Designing a minibinder against a Bacteroidota FMN reductase-like protein

An aspartate near the end of the target chain holds its negative charge out from a helix, with glutamines and another aspartate to one side and hydrophobic isoleucines to the other. This is our site on an NADPH-dependent FMN reductase-like domain-containing protein from Bacteroidota. All structures and binding outcomes here come from computation, and none has been measured.

The target sequence: MITIISGTNRPNANARLIAAIYAGLLQQMNIPHQILDLLEVPADFITTALYSNSGKNPAFNKLISMVEDSEKFVFIVPEYNGSFPGILKTFIDGLSYPNSFRNKKGALVGISTGTQGGALALSHLTDVLNYMGMHVLAAKPRLMHIHRNMEHGRVTNNLYLDLLQQQIDQFIIF

The starting binder, 70 residues long: MEEDIAAYRKLRRKGFSKKMSSQVIARQVVRRGGSRDELRAALERNLSGEEVDATLAFFDEEREAQRALQ

Co-folded model of the target and the binder:
């Protein structure tokens, strides 16, 4: 099972569209997968699901069991303020250490409207995931100028689709 | 090319079809600029004629697709 994490809770985010496209590529290869969209975190989870309240929010527990039932993860990561989105870090803070990610495997895809393709976000998230015990694939597509390379919910740049397929080809052997 | 054969076998052990395993290997070899002749030799030493033929066909197809990307 591969869980694709759409790494933002922003409505109408390009990360959600890229997650759906990634799922389509996995589907074409008959690879079992699911999407975990951070828009689905409970609005109050910071106060109802973290620290001393761990395990007390049923909606958050559902997202946690998606993580616990998966061995491989694909993170679709927009760059917010020079890093990955705060909601993603806060979601990670709600996971059990070390068991949620220990010895599991991750692949990261960066997206940006600018020229960096999420490079800093990818670097920062790699360190966080490695601390949690996750092995992270070296190949990290950076999909820059993403708004100019999407139309009607589809990626219009065949190079970007090729980069995603290249990562999948490596990740399934990883 | 030893790693490519090992990757093919790992995919097969994971339950991927011969077709899908051949496609993955072909794409990886093309993308790194690998030699068709070296790939063929490694395939012939290690896999069936059917698997060799399929993988080389996907190699040729992928090389054409990569040229279209420029």
């Amino acid at each position: 099972m591969i869980t694709i994490i759409s790494g933002t809770n922003r409505p109408n985010a390009n990360a959600r569209l890229i997650a759906a496209i990634y799922a389509g590529l996995l589907q074409q290869m008959n690879i079992p997968h699911q999407i975990l969209d951070l828009l689905e975190v409970p609005a109050d989870f910071i106060t109802t699901a973290l620290y001393s309240n761990s395990g007390k929010n049923p909606a958050f527990n559902k997202l946690i069991s998606m993580v616990e039932d998966s061995e491989k993860f694909v993170f679709i990561v927009p760059e917010y303020n020079g890093s990955f989105p705060g909601i993603l870090k806060t979601f990670i803070d709600g996971l059990s250490y070390p068991n949620s990610f220990r010895n599991k495997k991750g692949a990261l895809v960066g997206i940006s409207t600018g020229t960096q393709g999420g490079a800093l976000a990818l670097s920062h998230l790699t360190d966080v995931l490695n601390y949690m015990g996750m092995h992270v694939l070296a190949a990290k597509p950076r999909l820059m100028h993403i708004h100019r390379n999407m139309e009607h919910g589809r990626v219009t740049n065949n190079l970007y689709l090729d980069l995603l397929q290249q990562q999948i080809d490596q990740f399934i052997i990883f | 090319m030893e790693e490519d054969i090992a990757a093919y076998r790992k995919l097969r052990r994971k339950g991927f079809s011969k077709k899908m395993s051949s496609q993955v290997i072909a794409r990886q070899v093309v993308r790194r600029g690998g030699s068709r002749d070296e790939l063929r030799a490694a395939l012939e030493r290690n896999l069936s004629g059917e698997e060799v033929d399929a993988t080389l066909a996907f190699f040729d197809e992928e090389r054409e697709a990569q040229r279209a990307l420029q």

At the outset, the binder's first helix lies against target Ile172 and Ile173. Its second helix faces Asp169, our opening aspartate, and reaches toward Asp162, where its fourth helix also arrives. Each candidate makes one substitution in the running best and is compared with it.

Q: Is changing binder methionine 20 to threonine deleterious to binding?

A: No, it is predicted to be advantageous, and this candidate becomes the running best. Met20, in the second helix, rests against target Met29, whereas the shorter, more polar threonine only grazes it. The contacts do not explain the gain.

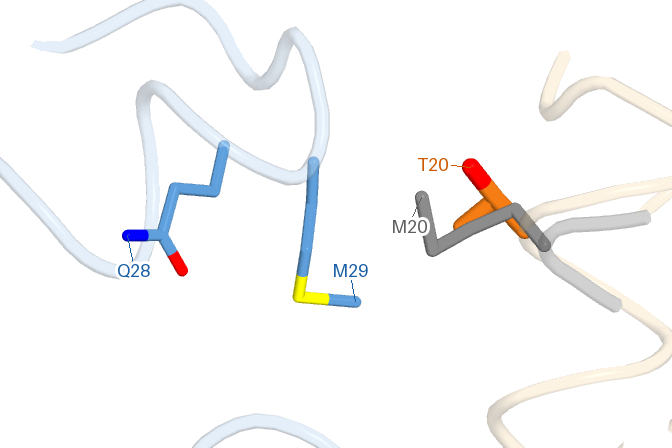
Methionine 20 to threonine, with the old side chain in gray, the new one in orange, and target Gln28 and Met29 in blue. Only one of the repeated predictions is pictured each time, with dashes for its possible hydrogen bonds; the text goes by what most predictions agree on, which may be fewer bonds.

Q: Does changing binder arginine 31 to tyrosine improve complementarity at the interface?

A: No, predicted binding worsens greatly, so arginine stays. From the second helix, Arg31 forms salt bridges with target Asp162 and Asp169 and leans on Gln166. Tyrosine still meets Gln166 but has no positive charge for the aspartates, which probably accounts for the loss. Binder Leu69 also loses contact with Asp162.

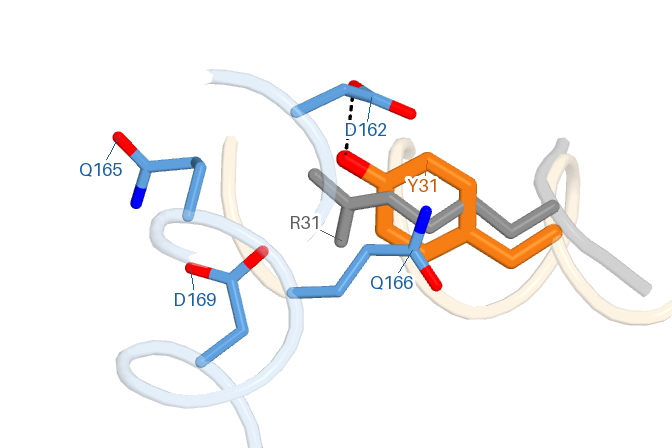
Arginine 31 to tyrosine, beside target Asp162, Gln165, Gln166 and Asp169.

Q: How would you describe the impact on binding of changing binder lysine 14 to glutamine?

A: Negligible in the prediction, and the running best stands. Lys14, in the first helix, sits near the similarly charged target Lys72. Glutamine removes that pairing and brushes target Ile172. Perhaps the repulsion costs little, since flexible lysines can turn toward water.

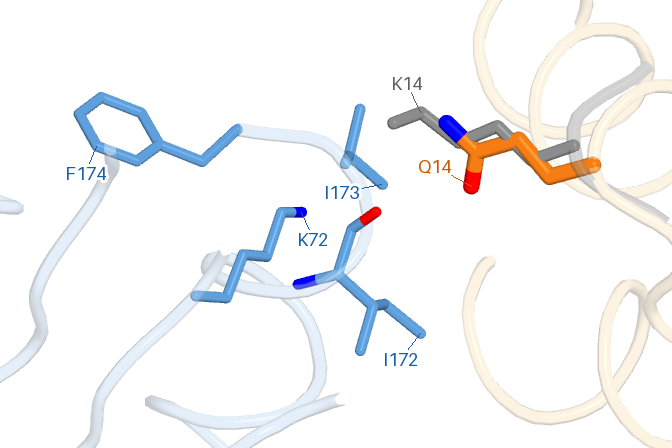
Lysine 14 to glutamine, with target Lys72, Ile172, Ile173 and Phe174.

Q: Is the interaction likely to be reinforced by changing binder leucine 69 to arginine?

A: No, the model has it undermined, and we keep leucine. In the running best, Leu69 of the fourth helix nestles against target Asn158, Leu159 and Asp162. Arginine retains Asn158 and forms a salt bridge with Asp162, but it gives up Leu159, and binder Gln66 loses its hydrogen bond to Asp162. The new charge pair apparently cannot repay those losses.

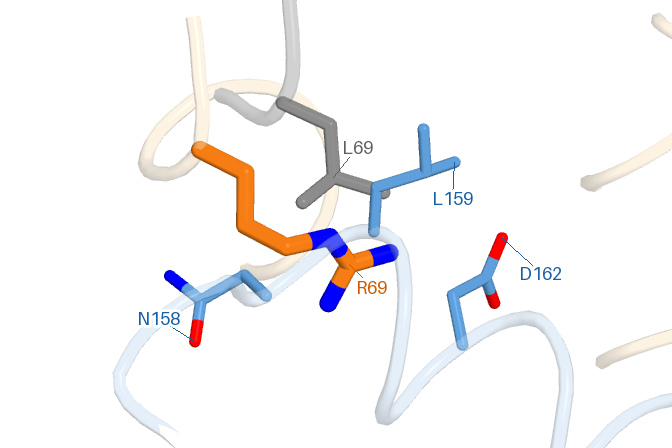
Leucine 69 to arginine, facing target Asn158, Leu159 and Asp162.

Q: In which direction does changing binder leucine 69 to threonine shift affinity?

A: Downward; predicted affinity drops, and the candidate is set aside. Where leucine reaches target Asn158, Leu159 and Asp162, threonine makes no lasting contact, probably because it is too short. The hydrogen bond from binder Gln66 to Asp162 disappears again.

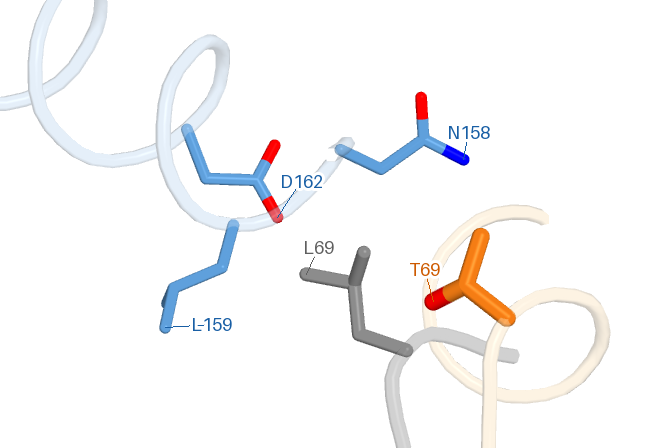
Leucine 69 to threonine, with target Asn158, Leu159 and Asp162.

Q: Is changing binder arginine 31 to methionine deleterious to binding?

A: Yes, severely so in the model, and arginine remains. Methionine is long and flexible and preserves the packing against target Gln166, but the salt bridges to Asp162 and Asp169 vanish, as does binder Leu69's contact with Asp162. Imitating arginine's hydrocarbon stem seems insufficient.

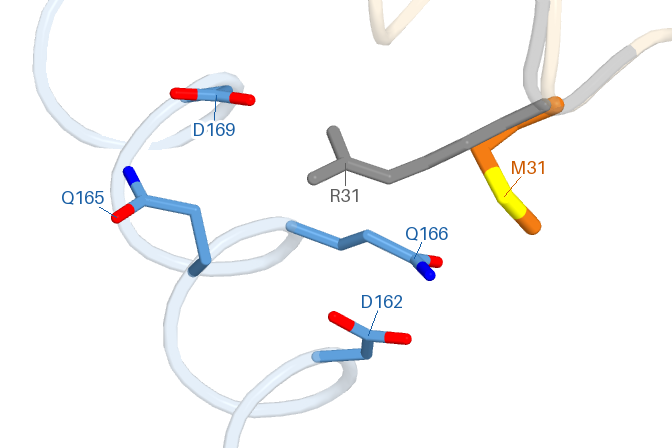
Arginine 31 to methionine, near target Asp162, Gln165, Gln166 and Asp169.

Q: Does changing binder arginine 31 to asparagine make the surfaces more complementary?

A: No, computed binding is far worse, and we discard the candidate. The model cannot place this binder reliably, so we have no new contacts to read. A short, neutral amide presumably cannot replace arginine's reach to target Asp162 and Asp169.

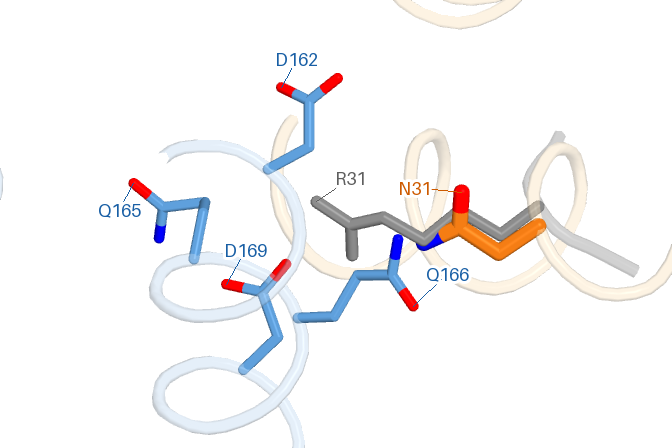
Arginine 31 to asparagine, shown with target Asp162, Gln165, Gln166 and Asp169.

Q: What impact on binding would you expect from changing binder arginine 31 to phenylalanine?

A: A negative one, by prediction, so the running best is unchanged. The ring lies against target Gln166, but the salt bridges are gone and binder Leu69 parts from target Asp162. Missing charge is again the likely cause, though the contacts do not tell us why phenylalanine suffers less than tyrosine.

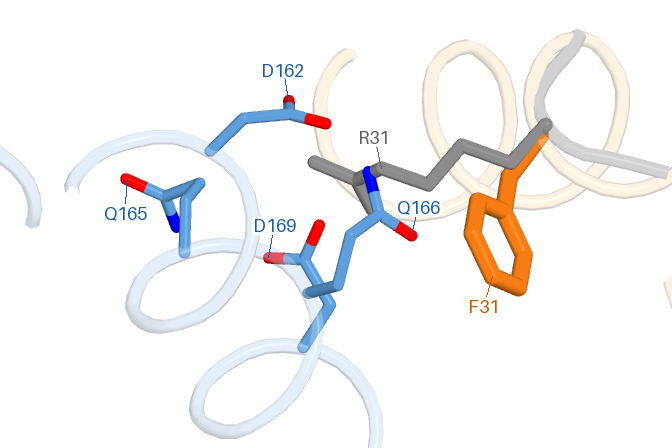
Arginine 31 to phenylalanine, alongside target Asp162, Gln165, Gln166 and Asp169.

Q: Is changing binder alanine 7 to phenylalanine likely to reinforce the interaction?

A: No, the modelled interaction is badly undermined, and alanine stays. Ala7, in the first helix, only skims target Ile173, and phenylalanine presses against it more fully. Yet binder Lys10 loses its hydrogen bond to the Ile173 backbone, and binder Lys14 is no longer near target Lys72. Together these changes suggest that the bulky ring pushes the helix out of position.

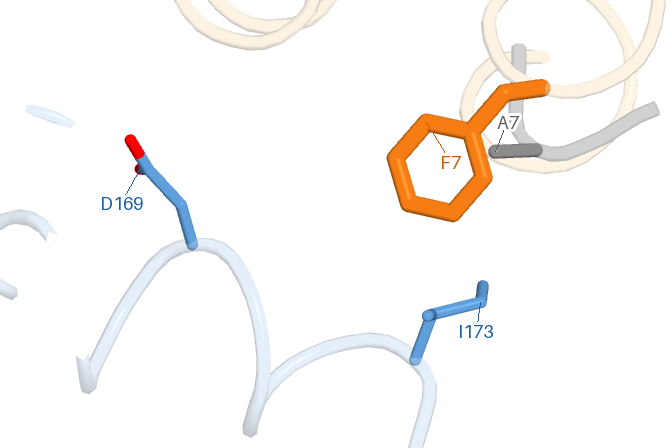
Alanine 7 to phenylalanine, with target Asp169 and Ile173.

Q: Which way does affinity move when we change binder glutamine 66 to lysine?

A: Downward, according to the computation, so we retain glutamine. Gln66, in the fourth helix, hydrogen-bonds to target Asp162. Lysine makes a salt bridge instead, while binder Leu69 loses its packing against that aspartate. With binder Arg31 already paired to Asp162, another positive charge may add little and disturb its neighbours.

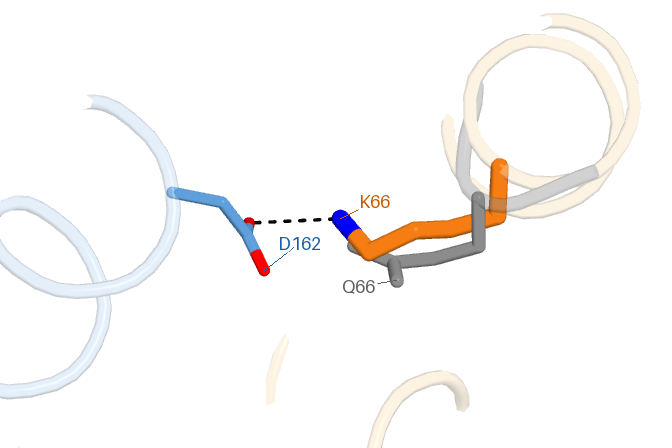
Glutamine 66 to lysine, next to target Asp162.

Q: Is changing binder arginine 31 to lysine harmful to binding?

A: Yes, it is predicted to be deleterious, and arginine is kept. Lysine preserves the positive charge and the contact with target Gln166, yet bridges to neither Asp162 nor Asp169. We can infer that geometry matters as well as charge: arginine is longer, and its broad guanidinium group donates hydrogen bonds in several directions.

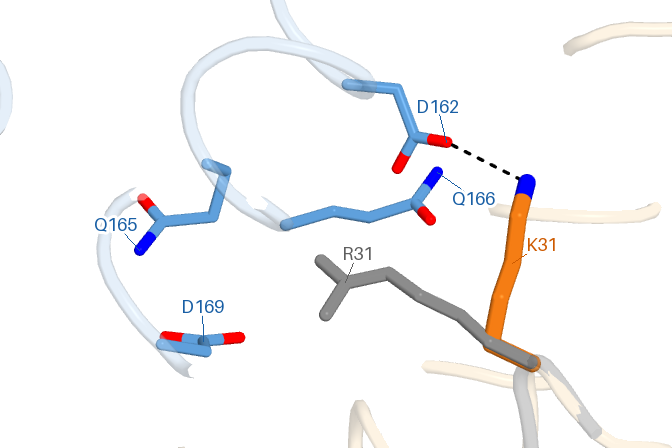
Arginine 31 to lysine, with target Asp162, Gln165, Gln166 and Asp169.

Q: Does changing binder arginine 27 to leucine improve the fit to the target?

A: No, expected binding worsens sharply, and the substitution is dropped. Arg27, a turn from Arg31 in the second helix, lies along target Gln165 and forms a salt bridge with Asp169. The leucine candidate yields no trustworthy bound arrangement, so blaming the lost charge pair is reasonable but remains an inference.

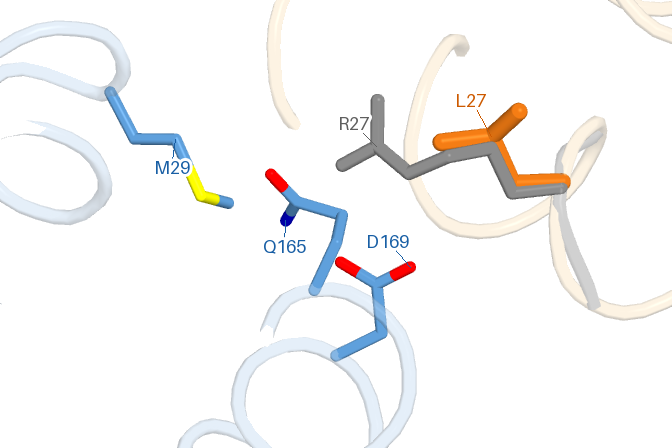
Arginine 27 to leucine, overlaid on the earlier design's pose, with target Met29, Gln165 and Asp169.

Q: How would you describe the effect on binding of changing binder glutamine 28 to leucine?

A: Positive, the model says, and Leu28 joins Thr20 in the running best. Glutamine at this second-helix position makes only glancing contact with target Asp169, Gln170 and Ile173. Leucine settles against Asp169, and binder Lys14 gains a hydrogen bond to the backbone of target Ile172. Even an aspartate has carbon atoms to pack against, and a snugger fit here may help seat the first helix.

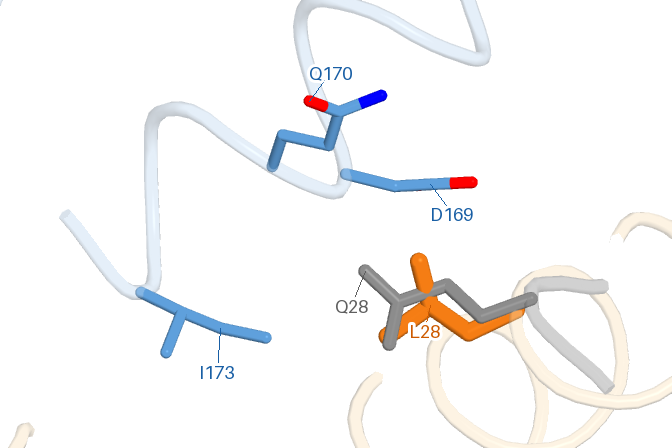
Binder glutamine 28 to leucine, among target Asp169, Gln170 and Ile173.

Q: Would changing binder glutamate 62 to phenylalanine reinforce the interaction?

A: No, the predicted interaction is left about as it is, and glutamate stays. Glu62, in the fourth helix, puts a negative charge near target Asp162. Phenylalanine removes the charge but scarcely reaches the aspartate. As at position 14, the apparent repulsion seems to cost little.

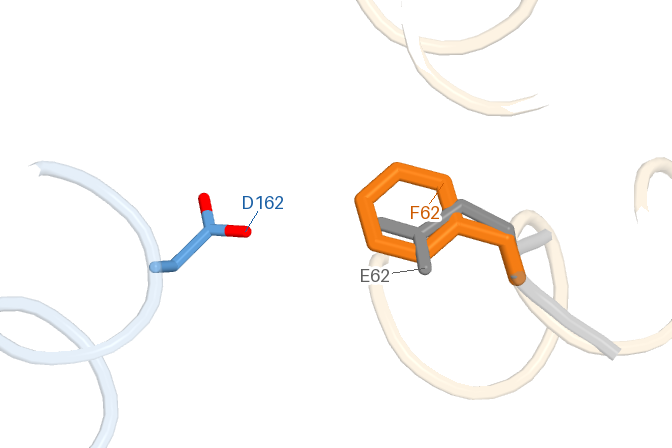
Glutamate 62 to phenylalanine, near target Asp162.

Q: Can you predict how changing binder leucine 69 to valine shifts affinity?

A: Downward; computed affinity falls, so leucine remains. Leu69 now rests on target Asn158 and Asp162, while valine keeps no consistent contact. Since valine is hydrophobic and shaped much like threonine, their shared decline suggests that this position needs leucine's reach.

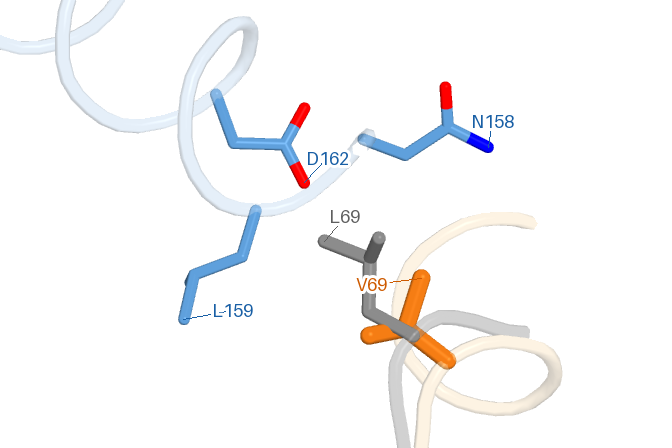
Leucine 69 to valine, opposite target Asn158, Leu159 and Asp162.

Q: Is changing binder alanine 7 to valine deleterious to binding?

A: No, it is predicted to be neutral, and it is not carried forward. In the running best, Ala7 already sits against target Ile173, and valine does likewise. Binder Leu69 gains contact with target Leu159, while binder Lys10 stops packing against Ile173 and binder Lys14 loses its hydrogen bond to target Ile172. These changes may roughly cancel.

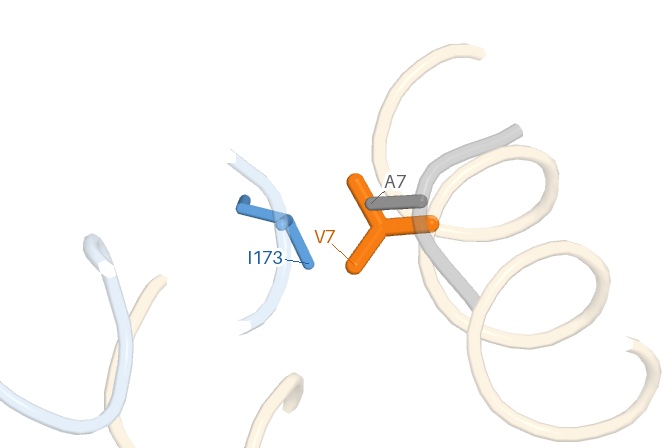
Alanine 7 to valine, beside target Ile173.

The overall best design combines methionine 20 to threonine with glutamine 28 to leucine. It is predicted to bind far better than the starting design, and its interface is modelled with confidence.

Its sequence: MEEDIAAYRKLRRKGFSKKTSSQVIARLVVRRGGSRDELRAALERNLSGEEVDATLAFFDEEREAQRALQ

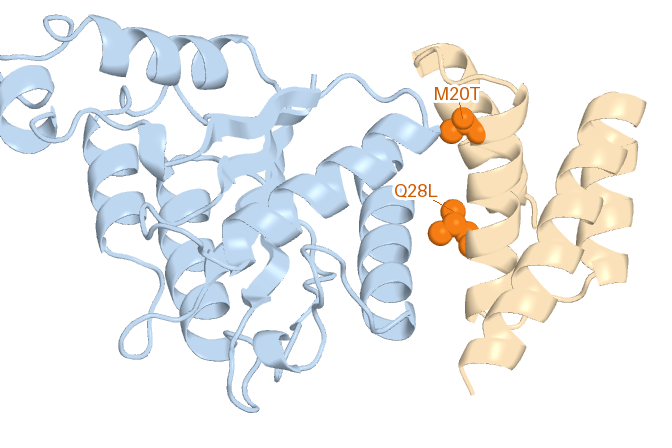
The whole final complex, with the target in pale blue, the binder in pale orange, and the side chains that differ from the start as orange spheres.

So what does this target want from a binder? Above all, the predictions favor arginines at binder positions 27 and 31. In the final model, Arg27 pairs with target Asp169 and lies along Gln165, while Arg31 lies along target Gln166 and pairs with Asp162, though no longer with Asp169. Every replacement tried at either position lowers predicted binding, even lysine at 31. Around target Asp162, the predictions also prefer a neutral hydrogen-bonding glutamine at binder position 66 and a leucine at 69, and they disfavor positive charge at either or a shorter side chain at 69.

At the hydrophobic end of the site, binder Leu11 and Phe16 together cover target Ile31, Ile172 and Ile173, and binder Lys10 hydrogen-bonds to the target backbone, although no candidate tests these positions. The predictions favor leucine at binder position 28, threonine at 20 for reasons the contacts leave open, and a small side chain at 7, where valine is tolerated and phenylalanine is costly. Removing the like charges at binder positions 14 and 62 brings no predicted benefit with the substitutions tried. Throughout, the predictions discourage gaining a contact at the expense of its neighbours' packing and hydrogen bonds.